Target, the DUF7674 domain-containing protein from Pontibacter: MLSEQESIEIMLKLFPEFKDKLEEHRDSWGDNKYEFGLEMAQFSSLAYDKIKSGTEEDIIKLADFAEQMLADGNEIVRWAVKYEYLENITNNDGERDFPIERFTKKLKPLSVEFCKELDKGWGTKTTGIY

Starting minibinder: SEIEEIEEGLESLKKLLEELSDIESIQKAMVEMQDFYLKHKENREVRKLASEFFKKADALIKELKKQ

This is the structural model for those sequences.
Amino acid sequence: MLSEQESIEIMLKLFPEFKDKLEEHRDSWGDNKYEFGLEMAQFSSLAYDKIKSGTEEDIIKLADFAEQMLADGNEIVRWAVKYEYLENITNNDGERDFPIERFTKKLKPLSVEFCKELDKGWGTKTTGIY
Amino acid sequence: SEIEEIEEGLESLKKLLEELSDIESIQKAMVEMQDFYLKHKENREVRKLASEFFKKADALIKELKKQ
Repeated sequence: MLSEQESIEIMLKLFPEFKDKLEEHRDSWGDNKYEFGLEMAQFSSLAYDKIKSGTEEDIIKLADFAEQMLADGNEIVRWAVKYEYLENITNNDGERDFPIERFTKKLKPLSVEFCKELDKGWGTKTTGIY
Repeated sequence: SEIEEIEEGLESLKKLLEELSDIESIQKAMVEMQDFYLKHKENREVRKLASEFFKKADALIKELKKQ
């Protein structure tokens, strides 16, 4: 199973520019400790930007990342990709000028299944997966 | 009630962040928000508001470092 550190290494391989965002996040905390989920949330912020203005190849990478973490991640990584990545991104569903279908139409089975679980729990309908 | 406690805690941390103008004070507020987030992380609204808080905190620290 993939560890937290291994998931960060995958993020950096997929998007080398994430290094700057990750370093800024770490610097903003100074010497204070924080949970891994907050680094996944930083990656979800990159995903948000790519969904708005990135290439289709970028979006495919972001969707495939979610599936890989759900399939191969440890308990901490799987929790974070659910609630600090997929939920965090899809919370913007319906936002003006946010083309979420670029992302959700590329989601693979485990990711789609989780988004449907969220929808059942909240009475919502994630655009692009039904 | 637990719901009122959550709402009051969130509102206090949001107000605190708006009043801060130095990096160390913002970092202390970030630690407090994280402690609150960890206590209530199964609550979707807490996860959503914590995300918004940390985005604002990061932006404030970034702006202060430019000065």

Nothing here has been measured; all structures and outcomes are computed predictions.

## Trial 1: positions 21 and 25

Ser21→Thr + Ser25→Ala changes a binder loop and helix 2, where neither serine is in steady contact with the target. With these changes, the binder is predicted to hold the target about as firmly as before. The new residues form no lasting contacts either, which probably explains the result. The starting design is kept.

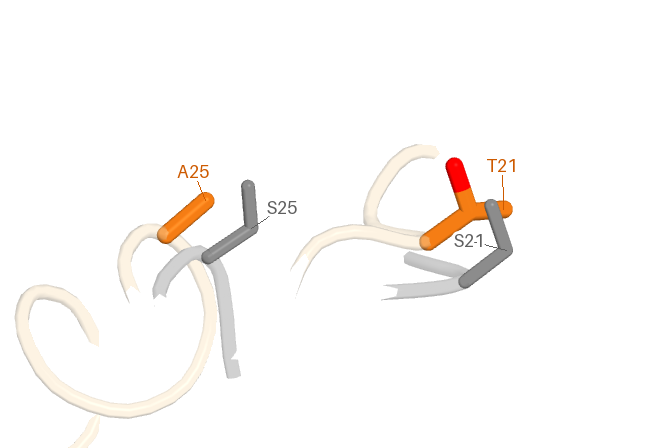
Ser21→Thr + Ser25→Ala, with old side chains gray and new ones orange; target residues, otherwise blue, are too distant to appear. Only one of the repeated predictions is pictured each time, with dashes for its possible hydrogen bonds; some don't hold up in repeat predictions, and the text doesn't count them.

## Trial 2: positions 27 and 44

Gln27→Phe + Arg44→Leu replaces a helix 2 glutamine that hydrogen-bonds to the backbone of target Ser28, and a helix 3 arginine that hydrogen-bonds to target Asn91 and lies against Trp122. Swapped into the starting design, the pair greatly impairs predicted binding and is dropped. Phe27 and Leu44 still meet target Ser28 and Trp122, but cannot hydrogen-bond through their side chains. The binder shifts, and its Val31, Asp58 and Ile61 lose contacts, suggesting a poorer overall fit.

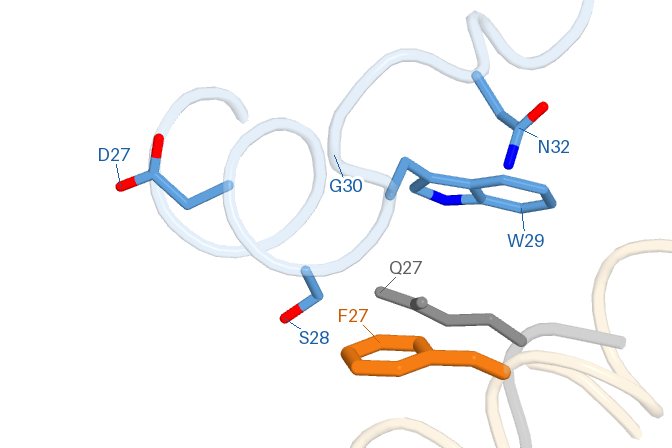
Gln27→Phe beside target Asp27, Ser28, Trp29, Gly30 and Asn32.

## Trial 3: positions 47, 58 and 61

Arg47→Asp + Asp58→Ile + Ile61→Val alters helix 3. Arg47 rests on target Trp79 and Tyr83 and forms a salt bridge with Glu87, Asp58 hydrogen-bonds to target Ser28 and Gln42, and Ile61 touches that serine. With this set included, the binder is expected to fall far short of the starting design, which stays. No reliable binding arrangement emerges. Placing an acid beside target Glu87 is a plausible cause, although that change is not isolated.

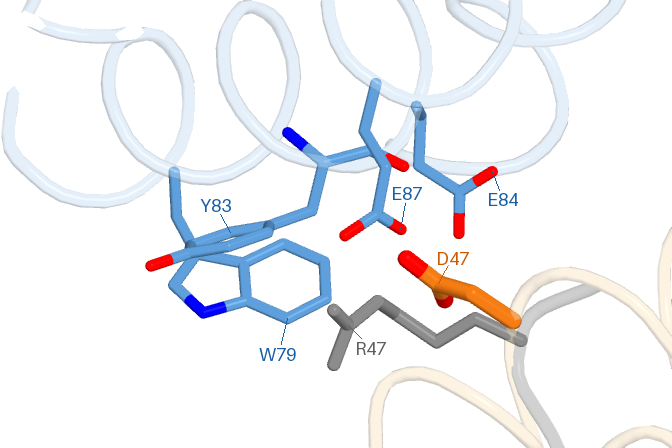
Arg47→Asp, overlaid on the earlier pose, with target Trp79, Tyr83, Glu84 and Glu87.

## Trial 4: positions 38, 44 and 62

In Leu38→Met + Arg44→Glu + Lys62→Met, the leucine touches target Glu35, the arginine meets target Asn91 and Trp122, and the lysine pairs with target Glu24. With these changes, the modelled binder holds the target far less firmly and is discarded. It cannot be placed with confidence. Removing positive charges and adding a negative one may suit this acidic surface poorly.

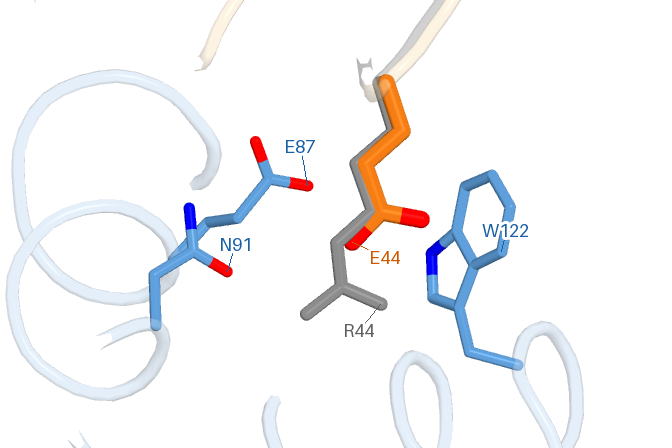
Arg44→Glu, overlaid on the earlier pose, with target Glu87, Asn91 and Trp122.

## Trial 5: positions 38 and 61

Leu38→Tyr + Ile61→Trp puts aromatic rings where the binder touches target Glu35 and Ser28. Introduced into the starting design, the pair impairs predicted binding and is not kept. Tyr38 only grazes target Glu35, while Trp61 lies against target Asp27 and Ser28. Binder Tyr37 gains contacts, but binder Gln27, Val31 and Gln34 lose some, so the added bulk may unseat part of helix 2.

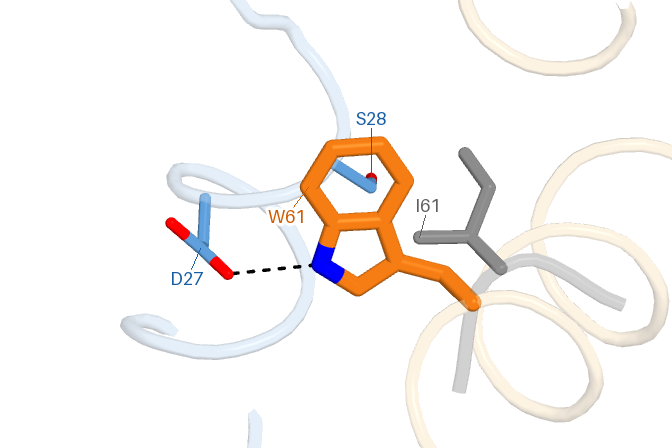
Ile61→Trp beside target Asp27 and Ser28.

## Trial 6: positions 27 and 41

Gln27→Leu + Lys41→Trp replaces the glutamine bonded to the backbone of target Ser28 and a loop lysine resting on target Trp79. As long as both are included, the binder is expected to trail the starting design by far, and neither is retained. Leu27 meets target Trp29, and Trp41 stays on target Trp79, joined by binder Tyr37. Binder Arg47 loses that tryptophan, possibly through crowding, and binder Arg44 and Asp58 lose hydrogen bonds.

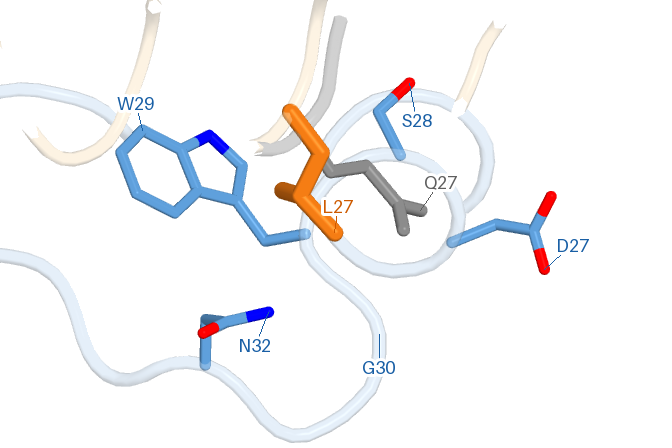
Gln27→Leu near target Asp27, Ser28, Trp29, Gly30 and Asn32.

## Trial 7: positions 26 and 32

Ile26→Val + Glu32→Lys changes helix 2 residues that have no persistent target partner. With this pair, the binder is predicted to hold on about as firmly, and the starting design stays. Neither replacement engages the target, which is probably why even a charge reversal is tolerated.

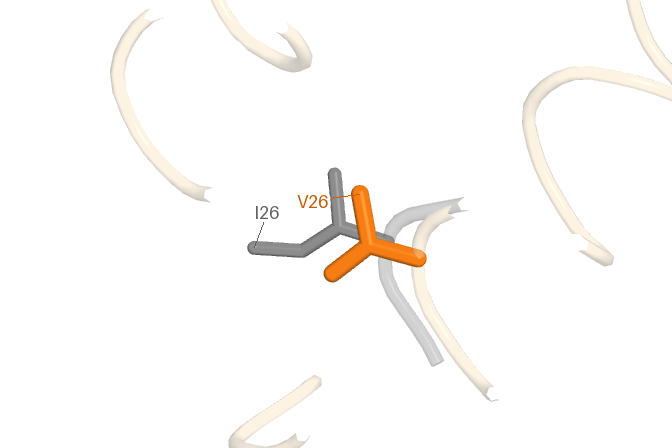
Ile26→Val, with no target residue near enough to show.

## Trial 8: positions 61 and 62

Ile61→Val + Lys62→Ala shortens the residue touching target Ser28 and the one salt-bridged to target Glu24. Swapped into the starting design, the pair leaves predicted binding essentially unaltered and is not adopted. Both smaller residues still touch their partners. The salt bridge appears dispensable, or is offset by new hydrogen bonds from binder Asp58 to target His25 and from binder Lys65 to the backbone of target Asp27.

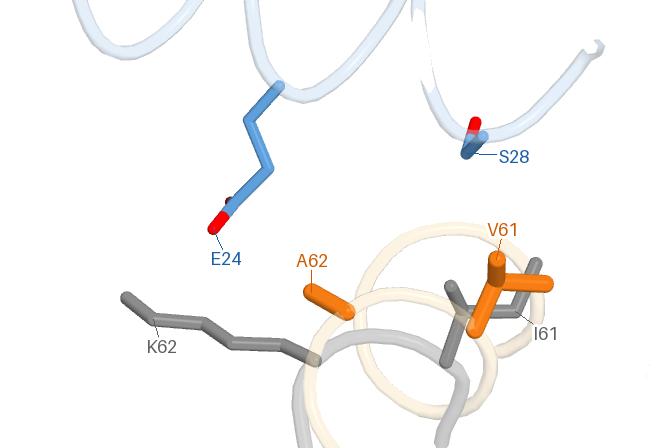
Ile61→Val + Lys62→Ala beside target Glu24 and Ser28.

## Trial 9: positions 20 and 41

Leu20→Ala + Lys41→Arg changes two loop residues, the first without steady target contact and the second lying on target Trp79. With both included, the binder is expected to outbind the starting design, and it becomes the best design so far. Ala20 remains unengaged, while Arg41 keeps the Trp79 contact and binder Tyr37 gains one. Fuller coverage of this ring may help, but neither change can be credited alone.

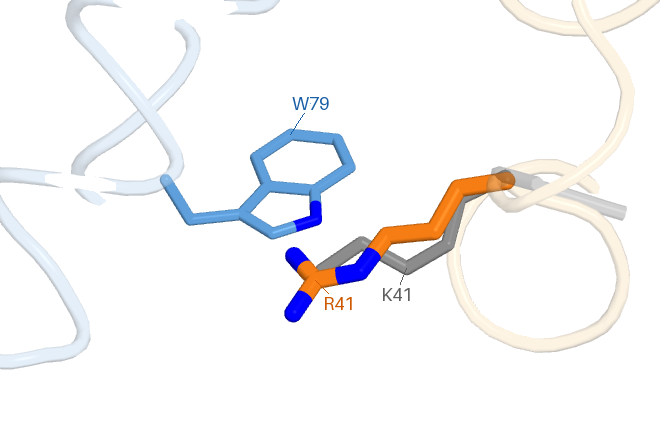
Lys41→Arg against target Trp79.

## Trial 10: positions 47 and 61

Arg47→Phe + Ile61→Asn replaces the arginine that engages target Trp79, Tyr83 and Glu87, and the isoleucine on target Ser28. With these changes, the modelled binder holds the target far less firmly than the best design so far, which stands. Its placement is too uncertain to assign contacts. Phenylalanine offers a flat face but no charge for Glu87, which may matter, though Asn61 could also contribute.

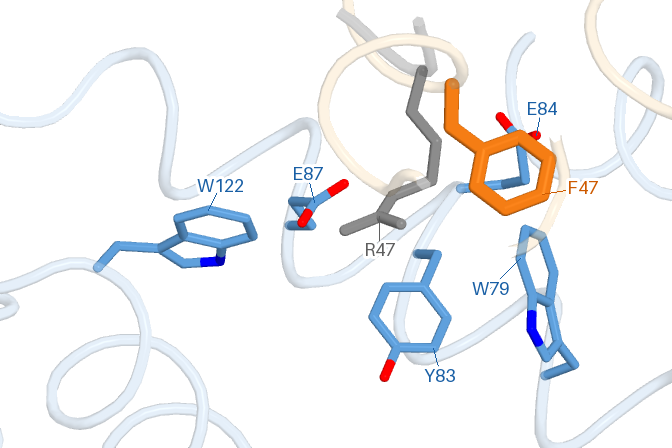
Arg47→Phe, overlaid on the earlier pose, with target Trp79, Tyr83, Glu84, Glu87 and Trp122.

## Trial 11: positions 38, 41 and 44

Leu38→Ile + Arg41→Met + Arg44→Met changes the residues that meet, respectively, target Glu35, Trp79, and Asn91 with Trp122. Placed in the best design so far, the set has little effect on predicted binding and is not carried forward. The Asn91 hydrogen bond goes, but the packing survives, Met44 also reaches target Gly121, and binder Lys48 meets target Trp122. Long, flexible methionine can apparently stand in for arginine against these rings.

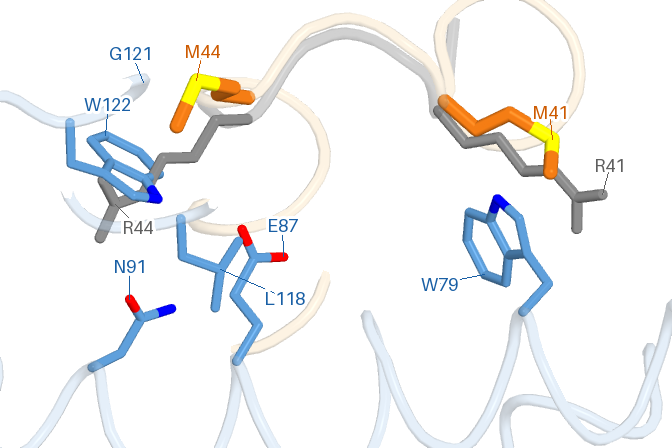
Arg41→Met + Arg44→Met among target Trp79, Glu87, Asn91, Gly121 and Trp122.

## Trial 12: positions 27, 30 and 44

Gln27→Val + Met30→Val + Arg44→Val alters residues that contact, in turn, target Ser28, Trp29, and Asn91 with Trp122. Carrying these valines, the binder is expected to perform far below the best design so far and is set aside. No dependable model of the complex results. Short, branched side chains may fail to reach the target, and valine also tends to destabilize helices.

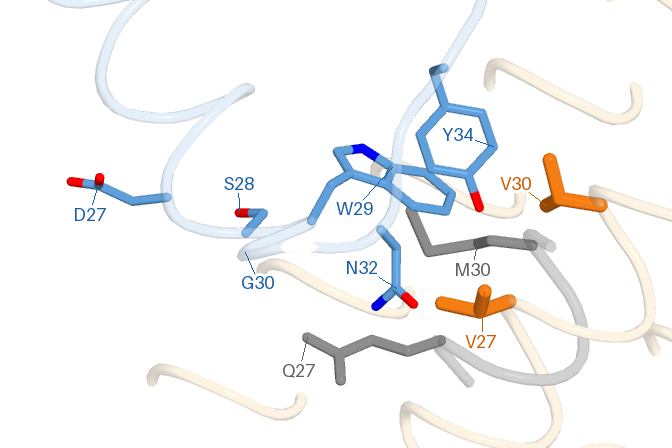
Gln27→Val + Met30→Val near target Ser28, Trp29, Asn32 and Tyr34.

## Trial 13: positions 34, 47 and 61

The changes are Gln34→His + Arg47→Val + Ile61→Gln. Binder Gln34 touches target Trp29, Tyr34 and Glu35 and hydrogen-bonds to the backbone of Lys33 and Glu35; Arg47 engages target Trp79, Tyr83 and Glu87; Ile61 meets target Ser28. With this set, the predicted hold is much weaker, and the variant is dropped. The binder sits differently, with His34 hydrogen-bonded to target Glu84, Val47 against target Glu87 and Gln61 brushing target Glu24. The original placement probably depends on some of the lost interactions.

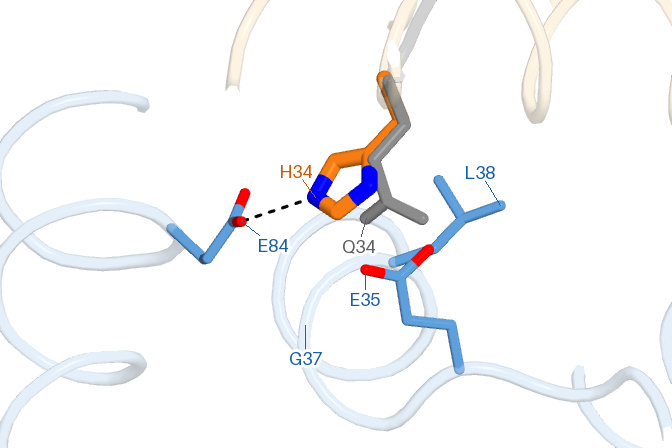
Gln34→His with target Glu35, Gly37, Leu38 and Glu84, the old binder overlaid on the new pose.

## Trial 14: positions 34, 41 and 54

Gln34→Arg + Arg41→Lys + Phe54→Ile replaces the glutamine bonded to the target backbone at Lys33 and Glu35, the arginine on target Trp79, and a helix 3 phenylalanine on target Trp29 and Leu38. Swapped in, the set boosts predicted binding and gives the new best design so far.

Arg34 lies along target Trp29 and Glu35 and keeps the Lys33 backbone bond, Lys41 stays on target Trp79, and Ile54 retains target Trp29. Binder Met30 now reaches target Ser28, and binder Tyr37 gains target Glu35 and Leu38. A positive charge near Glu35 and a smaller residue at binder position 54 may let the helices settle better, although the contributions are not separated.

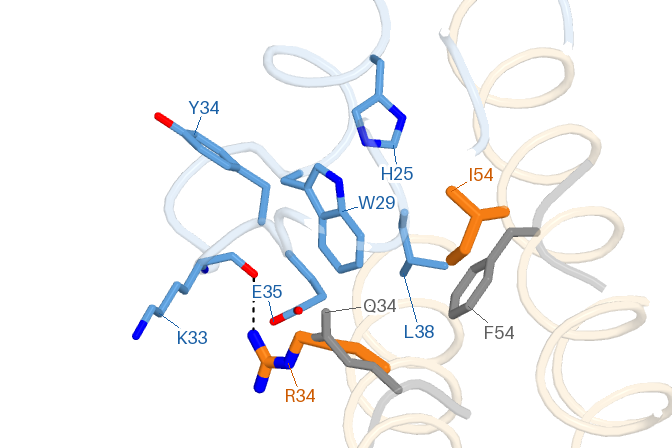
Gln34→Arg + Phe54→Ile with target His25, Trp29, Lys33, Tyr34, Glu35 and Leu38.

## Trial 15: positions 34 and 44

Arg34→Tyr + Arg44→Ser removes one arginine from target Trp29, Lys33 and Glu35 and another from target Glu87, Asn91 and Trp122. As long as the pair is included, the binder is expected to lag far behind the best design so far, which is kept. Binder Tyr34 touches target Trp29, Tyr34 and Glu35 without the backbone bond, and Ser44 retains only target Trp122. Losing that bond and the long side chain at position 44 may outweigh contacts gained by binder Lys41 and Arg47.

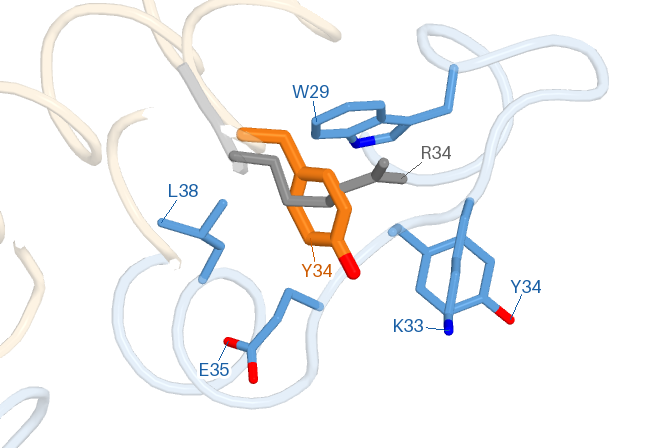
Arg34→Tyr beside target Trp29, Lys33, Tyr34, Glu35 and Leu38.

## Trial 16: positions 30, 47 and 58

In Met30→Gln + Arg47→Glu + Asp58→Asn, the methionine covers target Ser28 and Trp29, the arginine engages target Trp79, Tyr83 and Glu87, and the aspartate hydrogen-bonds to target His25 and Ser28. With these changes, the modelled binder holds on far less firmly and is discarded. It adopts another orientation, with Gln30 on target Leu38, and Glu47 and Asn58 hydrogen-bonded to target Tyr83 and Glu84, respectively. Repulsion between binder Glu47 and target Glu87 may contribute.

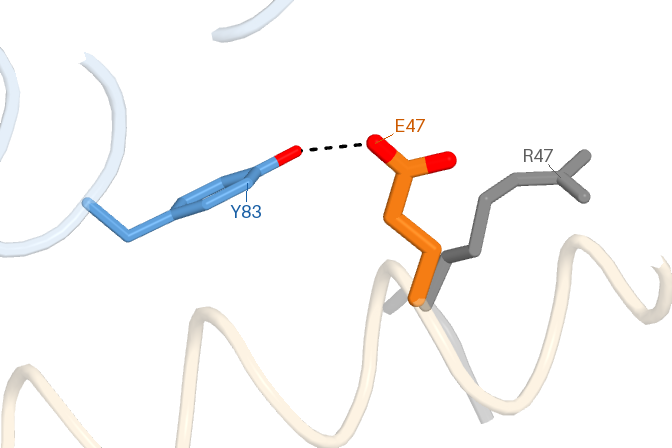
Arg47→Glu with target Tyr83, the old binder overlaid on the new pose.

## Trial 17: positions 27, 34 and 58

Gln27→Lys + Arg34→Gln + Asp58→Met changes residues hydrogen-bonded, in turn, to target Ser28, Lys33, and His25 with Ser28. Introduced into the best design so far, the set leaves predicted binding about the same and is not adopted. Lys27 touches target Ser28, Gln34 bonds to the target backbone at Lys33 and Glu35, and Met58 lies on target Glu24, His25 and Gln42. Binder Lys62 loses its salt bridge, but Lys41 pairs with target Glu35 and Ser51 hydrogen-bonds to target Asn88, so gains and losses may cancel.

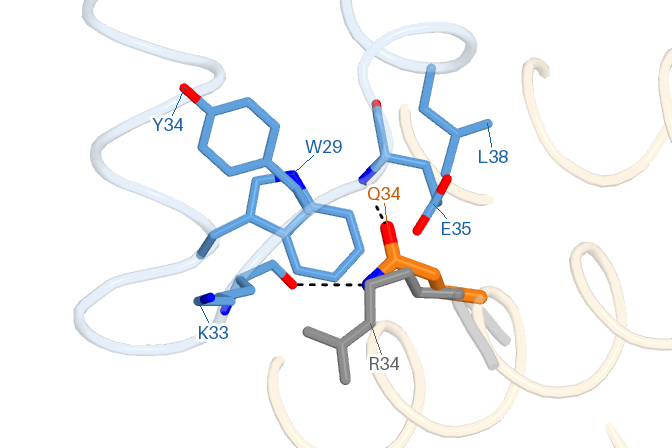
Arg34→Gln beside target Trp29, Lys33, Tyr34, Glu35 and Leu38.

## Trial 18: positions 50 and 51

Ala50→Gly + Ser51→Ala trims helix 3 residues that graze target Leu38 and, for the serine, Ala41 and Asn88. With both included, the binder is expected to track the best design so far closely, and neither is kept. Their contacts remain light, which may explain the result, although binder Ile54 and Asp58 gain packing against target Leu38 and His25.

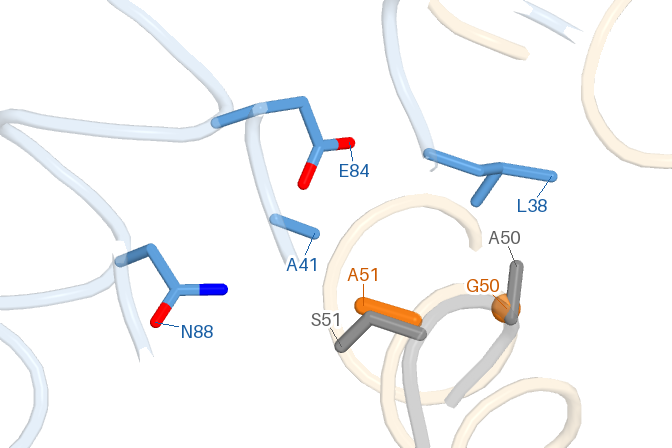
Ala50→Gly + Ser51→Ala near target Leu38, Ala41, Glu84 and Asn88.

## The final design and the target's preferences

The overall best design comes from trial 14 and is predicted to bind far better than the start. It carries Leu20→Ala + Gln34→Arg + Phe54→Ile, with position 41 back at lysine.

Final sequence: SEIEEIEEGLESLKKLLEEASDIESIQKAMVEMRDFYLKHKENREVRKLASEFIKKADALIKELKKQ

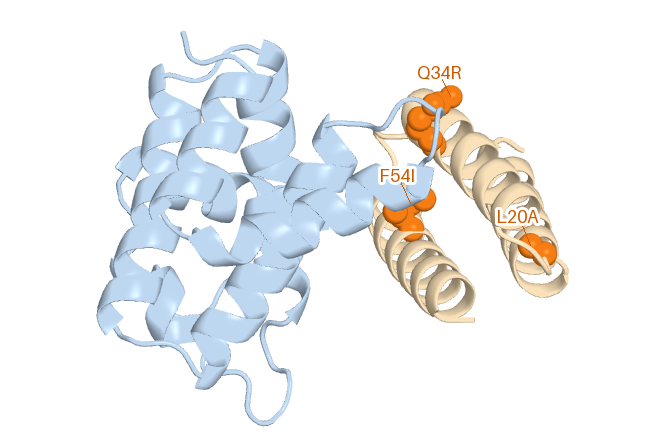
The final complex, with the target pale blue, the binder pale orange and side chains that differ from the start as orange spheres.

The predictions favor a binder that covers the target's tryptophans and sets long, often positive side chains beside its acids. Because changes come in groups, each positional preference is an inference. The clearest is binder Arg47, which combines packing against target Trp79 and Tyr83 with a salt bridge to Glu87. Every variant lacking it fares far worse. Binder position 41 accepts lysine, arginine or methionine against target Trp79, and position 44 accepts arginine or methionine against target Trp122, suggesting that reach and flexibility matter more there than positive charge. Binder Tyr37, never varied, links target Glu35, Leu38, Trp79 and Glu84.

Around target Trp29, the predictions favor binder Met30, a hydrophobic residue such as isoleucine at 54, and arginine or glutamine at 34 to hydrogen-bond with the target's loop backbone. Binder position 27 suits a long polar residue, glutamine or lysine. Positions 58, 61 and 62 allow some latitude, and changes confined to residues with little or no target contact make little difference.

The predictions argue against replacing binder Arg47, and against acids at 44 or 47, leucine or short residues at 44, and hydrophobic residues at 27. New aromatic rings at binder positions 34, 38, 41 or 61 likewise appear only in variants with weaker predicted binding.